# Fitting an antibody to an Enterococcus DUF1659 protein

A lysine on a strand, with more lysines close by, sits at the heart of this site on a DUF1659 domain-containing protein from Enterococcus. The binder is an antibody Fv with a heavy chain (HC) and a light chain (LC), each numbered sequentially. All structures and binding effects here come from computation, not experiment.

Target sequence: MKTLDSTKLTVVLKEPGVEKTKKQNLANITPNPEEAQIFDLGDILASFAPDATICESVIKTEQVSYRK

Starting design: VH: EVQLQQFGAELVKPGASVKISCKASGYTFTDHDMDWVKQSHGKSLEWIGDIDPDDGATVYNQKFKGKATLTVDKSSSTAYMELRSLTSEDTAIYYCAREEPFQLLHWGQGTSVTVSS VL: DIVMTQSPSSLSVSAGEKVTMSCKSSQSLYDKKNGANFLAWYQQKPGQPPKLLISGASTRASGVPDRFTGSGSGTDFTLTISSVQAEDLAVYYCQNYYKGLYTFGAGTKLELK

Predicted starting complex, target first:
């Protein structure tokens, strides 16, 4: 039996002039988000960050259990 | 729950180095930056720098460049700060804190570093 | 570098009184993009690490009593305690974020008479 246990998105934020990125995590999101939804969430989080901060990338992490 | 475990005290001699630890639990270690803050006796808080545990990238307060070095060990979920060339002015409490972007929500209890001959 | 100036350095008041303390920054902390100020307030009780009280100049952290109010914008910020309780004895620090760097003020110590 295959079970999707969790889905997490990690939005990587890049602020111009700052070498190190910052991460914002969104846990327990709806399973199987579409790519457009993922990019929209990244852009929304970037809009709340300082200055011209952009969403550089979004990392999706899934945990799946396989049980006999 | 989120916990940041630090040892309570370090006694060191002038001129030596010390490496203090901050063991994280209750969250995915690589998901959040780890920050370090100095508090001298009877004095204000000073931000030392932060480290991204995922790739080891750091930002330092200019005041602490050459004094502090931040590292992590992902396999043990532990952040480290090494202070070199210790003087009496380095005598302080040193906190680790987990960054929630733009502020510090979860703090360790601090390690008291005492530099004396 | 941003300089954060807190005043007064200490306050001595009776329980139930209103207190106000100031935090001033050498540069504006206002972000036009989102209409927010990147300033936080922390409470530090004796023998404890700092505890986040206020983020974004005016947003109380979870579990913080509503007698704590953060206000101000740009360069001038205020923490107000509307009716001081015994458990509010602490040092209060402001902290900013600016272009990858965090800076704390020197603190305001609150004592009861």
């Amino acid at each position: 039996m295959k079970t999707l246990d969790s889905t997490k998105l990690t939005v990587v934020l890049k602020e111009p002039g700052v070498e190190k990125t910052k991460k914002q995590n969104l846990a327990n999101i709806t399973p199987n988000p579409e790519e457009a939804q993922i990019f929209d969430l990244g852009d929304i989080l970037a809009s709340f960050a300082p200055d011209a901060t952009i969403c550089e990338s979004v990392i999706k992490t899934e945990q799946v259990s396989y049980r006999k | 729950e989120v916990q940041l475990q630090q040892f309570g005290a370090e006694l060191v001699k002038p001129g030596a180095s010390v490496k203090i630890s901050c063991k994280a639990s209750g969250y995915t270690f690589t998901d959040h930056d780890m920050d370090w803050v100095k508090q001298s006796h009877g004095k204000s808080l000073e931000w030392i720098g932060d480290i991204d545990p995922d790739d080891g990238a750091t930002v330092y307060n200019q005041k602490f460049k050459g004094k502090a070095t931040l590292t992590v060990d992902k396999s043990s979920s532990t952040a480290y700060m090494e202070l070199r060339s210790l003087t009496s002015e380095d005598t302080a409490i040193y906190y680790c804190a987990r960054e929630e972007p733009f502020q510090l929500l979860h703090w360790g209890q601090g390690t008291s570093v005492t530099v004396s001959s | 570098d941003i300089v954060m100036t807190q005043s007064p350095s200490s306050l001595s008041v009776s329980a139930g009184e209103k207190v106000t303390m100031s935090c001033k920054s050498s540069q504006s902390l206002y972000d036009k993009k989102n209409g927010a100020n990147f300033l936080a307030w922390y409470q530090q009780k004796p023998g404890q690490p700092p505890k986040l009280l206020i983020s974004g100049a005016s947003t109380r952290a979870s579990g913080v009593p509503d007698r704590f109010t953060g206000s101000g914008s740009g360069t001038d910020f205020t923490l107000t305690i509307s009716s001081v309780q015994a458990e509010d004895l602490a040092v209060y620090y402001c902290q900013n974020y600016y272009k990858g760097l965090y800076t704390f003020g020197a603190g305001t110590k609150l004592e009861l008479k």

## The lysine patch

Q: The backbone of HC T30 hydrogen-bonds to target K23, while HC D52 forms a salt bridge with K23 and rests against K20. What do HC T30→I and HC D52→P do together?

A: The mutant is predicted to bind far worse than the starting design and has no reliable pose. Proline removes a negative charge and may distort the loop, but neither change is tested alone.

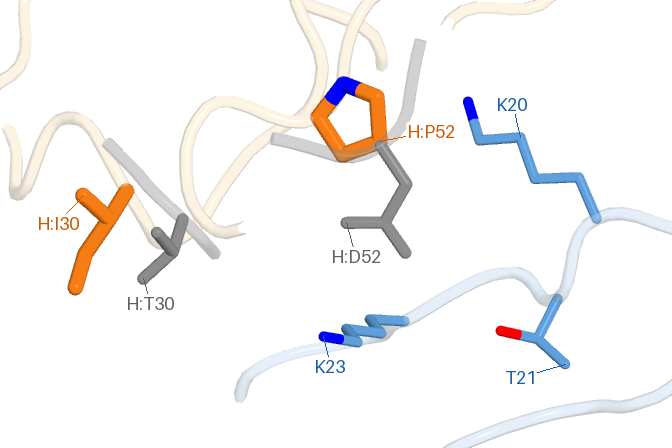
HC T30→I and D52→P near target K20 and K23, with old side chains gray, new ones orange and target residues blue. Only one of the repeated predictions is pictured each time, with dashes for its possible hydrogen bonds; the text goes by what most predictions agree on, which may be fewer bonds.

Q: HC D50 forms salt bridges with target K20 and K22, and LC Y102 only grazes K22. How do HC D50→W and LC Y102→S fare?

A: Predicted affinity is much lower, and the binding position is uncertain. A bulky, uncharged ring probably suits the lysines poorly, though the serine may also contribute.

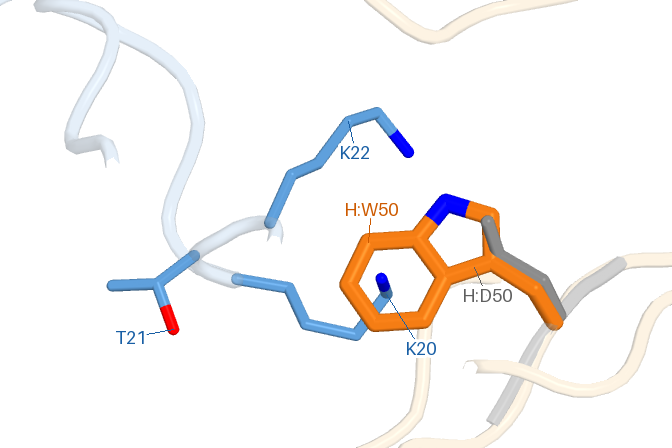
HC D50→W by target K20 and K22, overlaid on the earlier design's pose.

Q: HC V59 lies against target K20. What happens with HC V59→W?

A: This mutant comes out far behind in the prediction, with no dependable pose. Tryptophan is probably too large for the space beside K20.

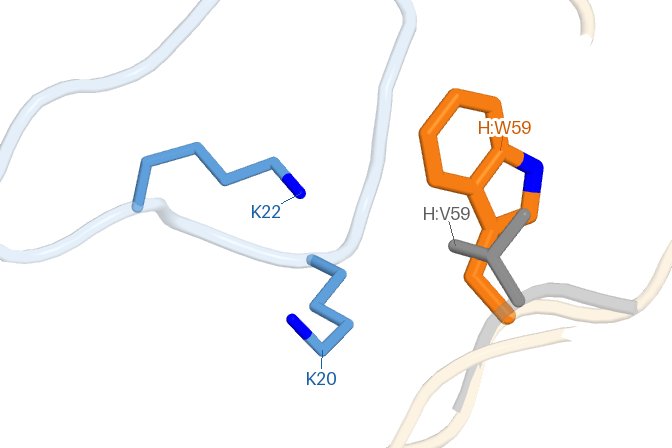
HC V59→W near target K20 and K22.

Q: What if that same HC V59→W, beside target K20, is paired with HC E99→Q, which replaces a salt-bridge partner of target K22?

A: The pair is predicted to bind far more weakly than the start, again without a settled pose. Tryptophan alone already does this, so the effect of glutamine stays unknown.

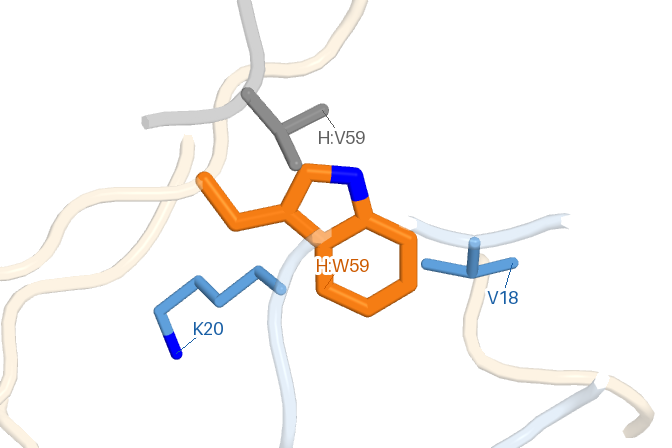
HC V59→W near target V18 and K20.

Q: LC D31 touches target P50 and hydrogen-bonds to the backbone of D51, close to that residue's negative charge. How does LC D31→R do alongside HC D50→W, at the partner of target K20 and K22?

A: The mutant is a poorer predicted binder and cannot be placed with confidence. Arginine could complement target D51, but losing the HC aspartate may mask any benefit.

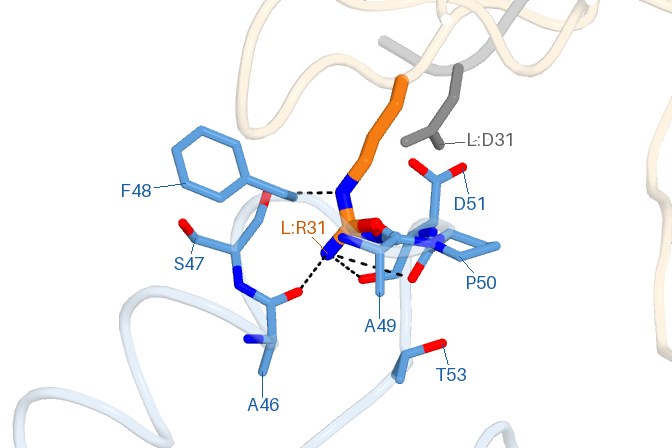
LC D31→R beside the target stretch from A46 to T53.

Q: HC D33 and HC D50 each pair with target K20 and K22. What follows from HC D33→Y with HC D50→N?

A: Predicted affinity falls steeply, and no trustworthy pose emerges. Both replacements can hydrogen-bond, which suggests that these lysines need negative charge and not just polarity. The starting design remains the best design so far.

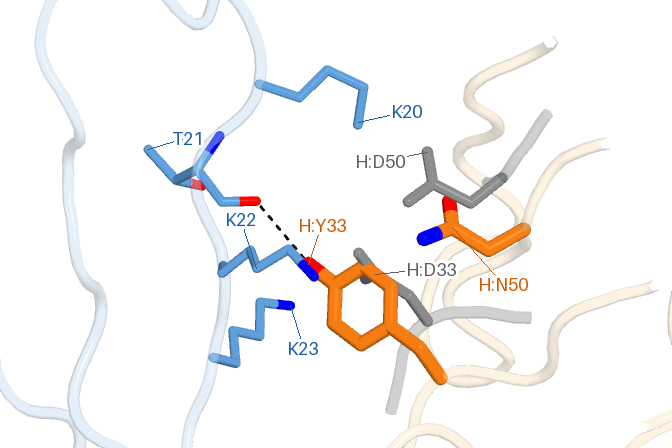
HC D33→Y and D50→N facing target K20, K22 and K23.

## The flanks of the site

Q: HC D31 forms a salt bridge with target K8 and contacts N25. LC K33 hydrogen-bonds to the backbone of target A46, A49 and D51 and touches S47 and D51. What about HC D31→E with LC K33→R?

A: The mutant is predicted to bind better and becomes the best design so far, so both changes carry forward. HC E31 keeps the K8 bridge and its backbone bond to N25, and HC H32 gains a bond to N25. LC R33 bonds to the backbone of target A46, S47, A49, P50 and T53. Arginine's broad tip may suit these carbonyls, but the credit cannot be divided between the changes.

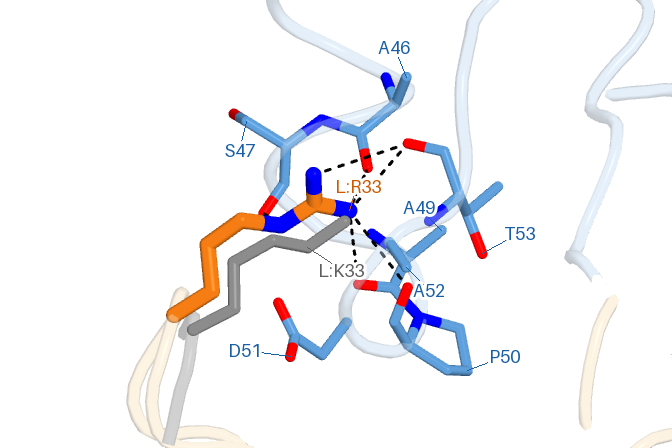
LC K33→R among target A46, S47, A49, P50, D51 and T53.

Q: HC E99 pairs with target K22, and LC R33 makes the backbone bonds just described. How do the shorter side chains of HC E99→D and LC R33→N compare?

A: Predicted affinity is about the same, and neither change is kept. HC D99 preserves the salt bridge, while LC N33 contacts only target D51. HC E31 now rests on target K8 and HC P101 on Q24. These gains may offset the lost bonds, or arginine's network may matter less than it appears to.

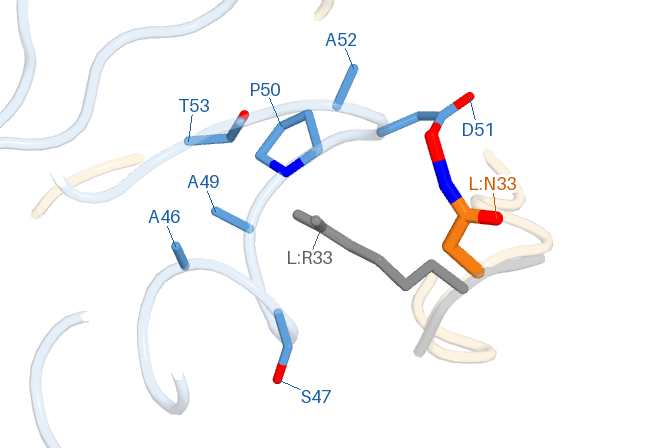
LC R33→N near target A46, S47, P50 and D51.

## Around target P50

Q: LC F38 sits against target A49 and P50. What does LC F38→R do?

A: It is predicted to bind more weakly than the best design so far. Arginine still touches P50 and bonds to the backbone of target F48, but gives up A49. A flat, nonpolar ring probably covers this patch better than a charged chain.

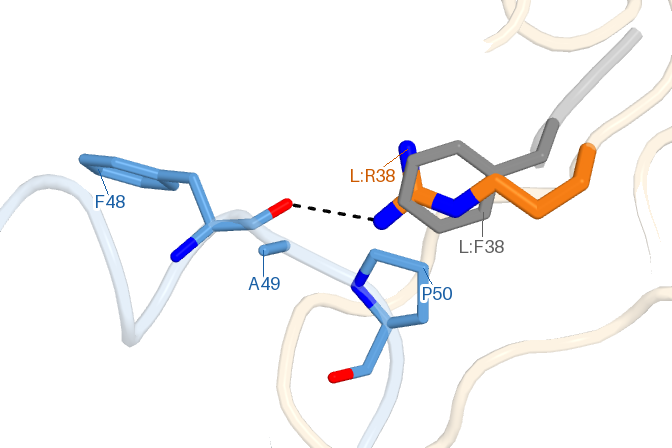
LC F38→R beside target F48, A49 and P50.

Q: LC D31 lies against target P50 and D51, bonding to the backbone of D51 near its like charge. What is the effect of LC D31→N?

A: The mutant comes out ahead in the prediction and is the new best design so far. Asparagine keeps those contacts and adds a bond to the backbone of target A49. It likely helps by removing repulsion and supplying a hydrogen-bond donor. Elsewhere, HC D55 gains a salt bridge with target K23, while a few contacts lapse, including HC H32 with N25.

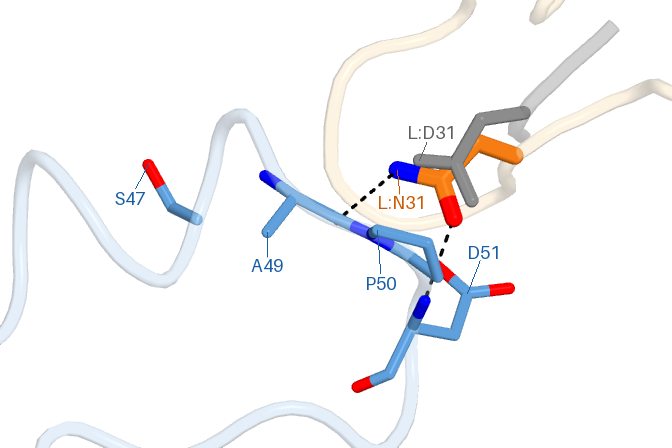
LC D31→N near target A49, P50 and D51.

Q: HC F102 nestles against target K22, A49 and P50. How does HC F102→L fare?

A: It is a much poorer predicted binder. Leucine reaches only P50. LC N31 no longer rests on target P50 and D51, nor LC Y97 on K22. The ring seems to span the lysine strand and the proline loop while supporting its neighbours.

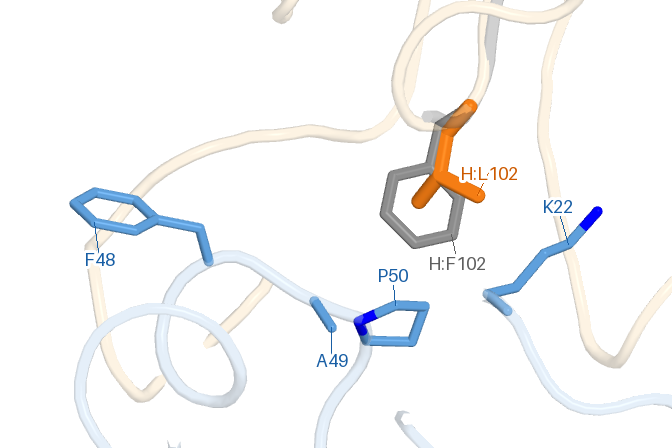
HC F102→L among target K22, A49 and P50.

Q: LC N31 bonds to the backbone of target A49 and D51 and touches P50 and D51. What happens with LC N31→L, of similar size?

A: Predicted affinity is lower. Leucine touches target F48 through D51 but makes no hydrogen bonds. LC N34 also loses its bond to target F48, and HC D55 its bridge to K23. Taken with aspartate and asparagine, this suggests the position suits a side chain that is neutral but polar.

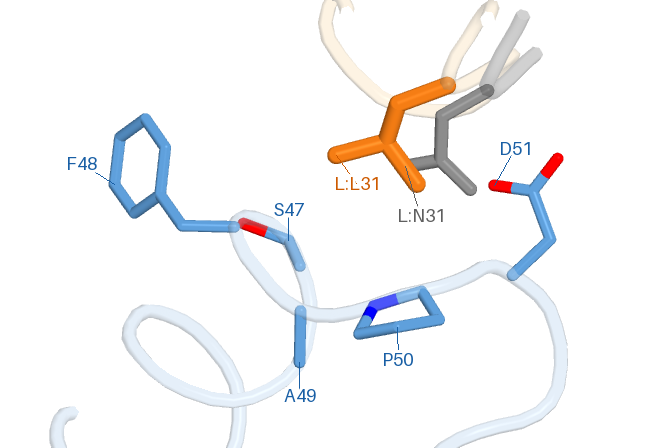
LC N31→L along target F48, A49, P50 and D51.

Q: Back at HC F102, against target K22, A49 and P50, what does HC F102→Y do?

A: The mutant is predicted to bind more tightly and takes over as the best design so far. Tyrosine touches the same residues. LC N34 gains a bond to the backbone of target A49, while HC D50 loses its K22 bridge and LC R33 a bond to D51. Keeping a ring fits the leucine result, but the contacts do not explain the gain.

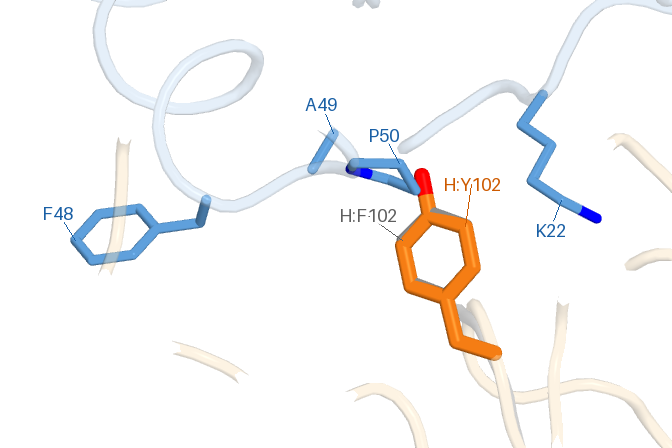
HC F102→Y among target K22, A49 and P50.

## The loop from target E15 to K20

Q: HC V59 still lies against target K20. How does HC V59→I compare?

A: The prediction is essentially level, so valine stays. Isoleucine makes the same contact. There appears to be room for an extra methyl group, though not for tryptophan.

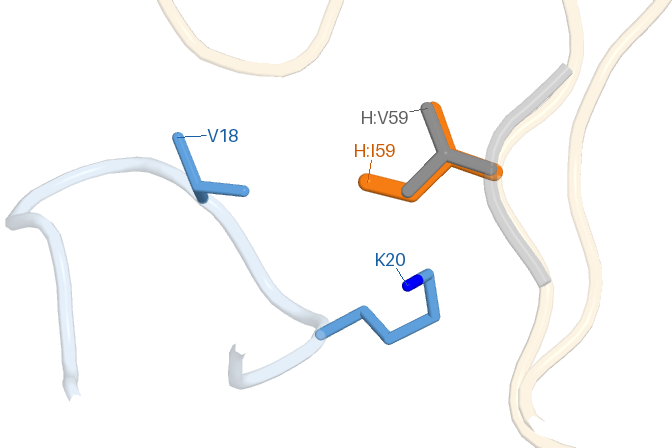
HC V59→I near target V18 and K20.

Q: LC Y97 hydrogen-bonds to target E15 and rests against E15, K22 and P50. What does LC Y97→F do?

A: It is predicted to bind far worse. Phenylalanine holds no lasting contact with the target. HC Y102 leaves target K22, and LC N31 loses its P50 contact and D51 bond, although HC D33 and D50 regain bridges to K22. The hydroxyl's bond to E15 probably anchors the ring and its surroundings.

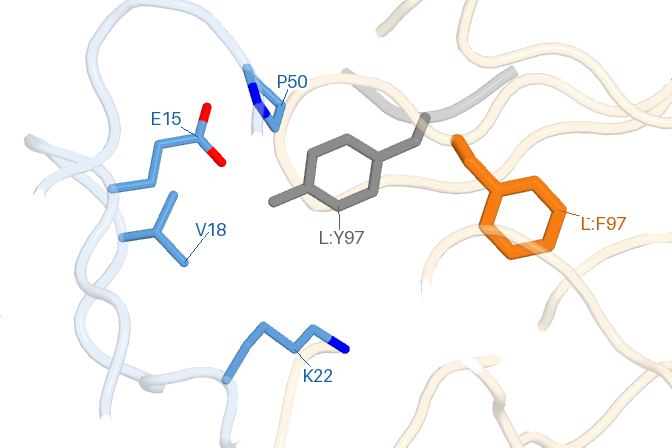
LC Y97→F near target E15, K22 and P50.

## What the target favors

The best design overall carries HC D31→E, HC F102→Y, LC D31→N and LC K33→R. It is predicted to bind far better than the start, with moderate confidence in the modelled interface.

Final design: VH: EVQLQQFGAELVKPGASVKISCKASGYTFTEHDMDWVKQSHGKSLEWIGDIDPDDGATVYNQKFKGKATLTVDKSSSTAYMELRSLTSEDTAIYYCAREEPYQLLHWGQGTSVTVSS VL: DIVMTQSPSSLSVSAGEKVTMSCKSSQSLYNKRNGANFLAWYQQKPGQPPKLLISGASTRASGVPDRFTGSGSGTDFTLTISSVQAEDLAVYYCQNYYKGLYTFGAGTKLELK

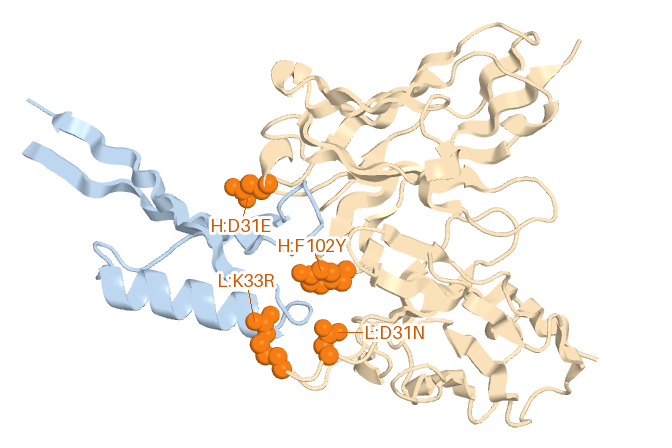
The whole final complex, with the target pale blue, the binder pale orange and side chains that differ from the start as orange spheres.

The predictions favor acidic side chains facing the target's lysines: HC D33 and D50 at K20, HC E99 at K22, HC D52, D54 and D55 at K23, and HC E31 at K8. This evidence is collective, since none of these charges is removed alone.

Around target P50, they favor aromatic rings, with tyrosine at HC 102, phenylalanine at LC 38, and tyrosine at LC 97 reaching target E15. The backbone from target A46 to T53 suits hydrogen-bond donors, particularly a neutral amide at LC 31. The case for arginine at LC 33 is less clear. Valine or isoleucine serves at HC 59.

The predictions argue against tryptophan at HC 59, stripping acids from the lysine patch, a negative charge or leucine at LC 31, leucine at HC 102, arginine at LC 38, and removing the hydroxyl of LC Y97.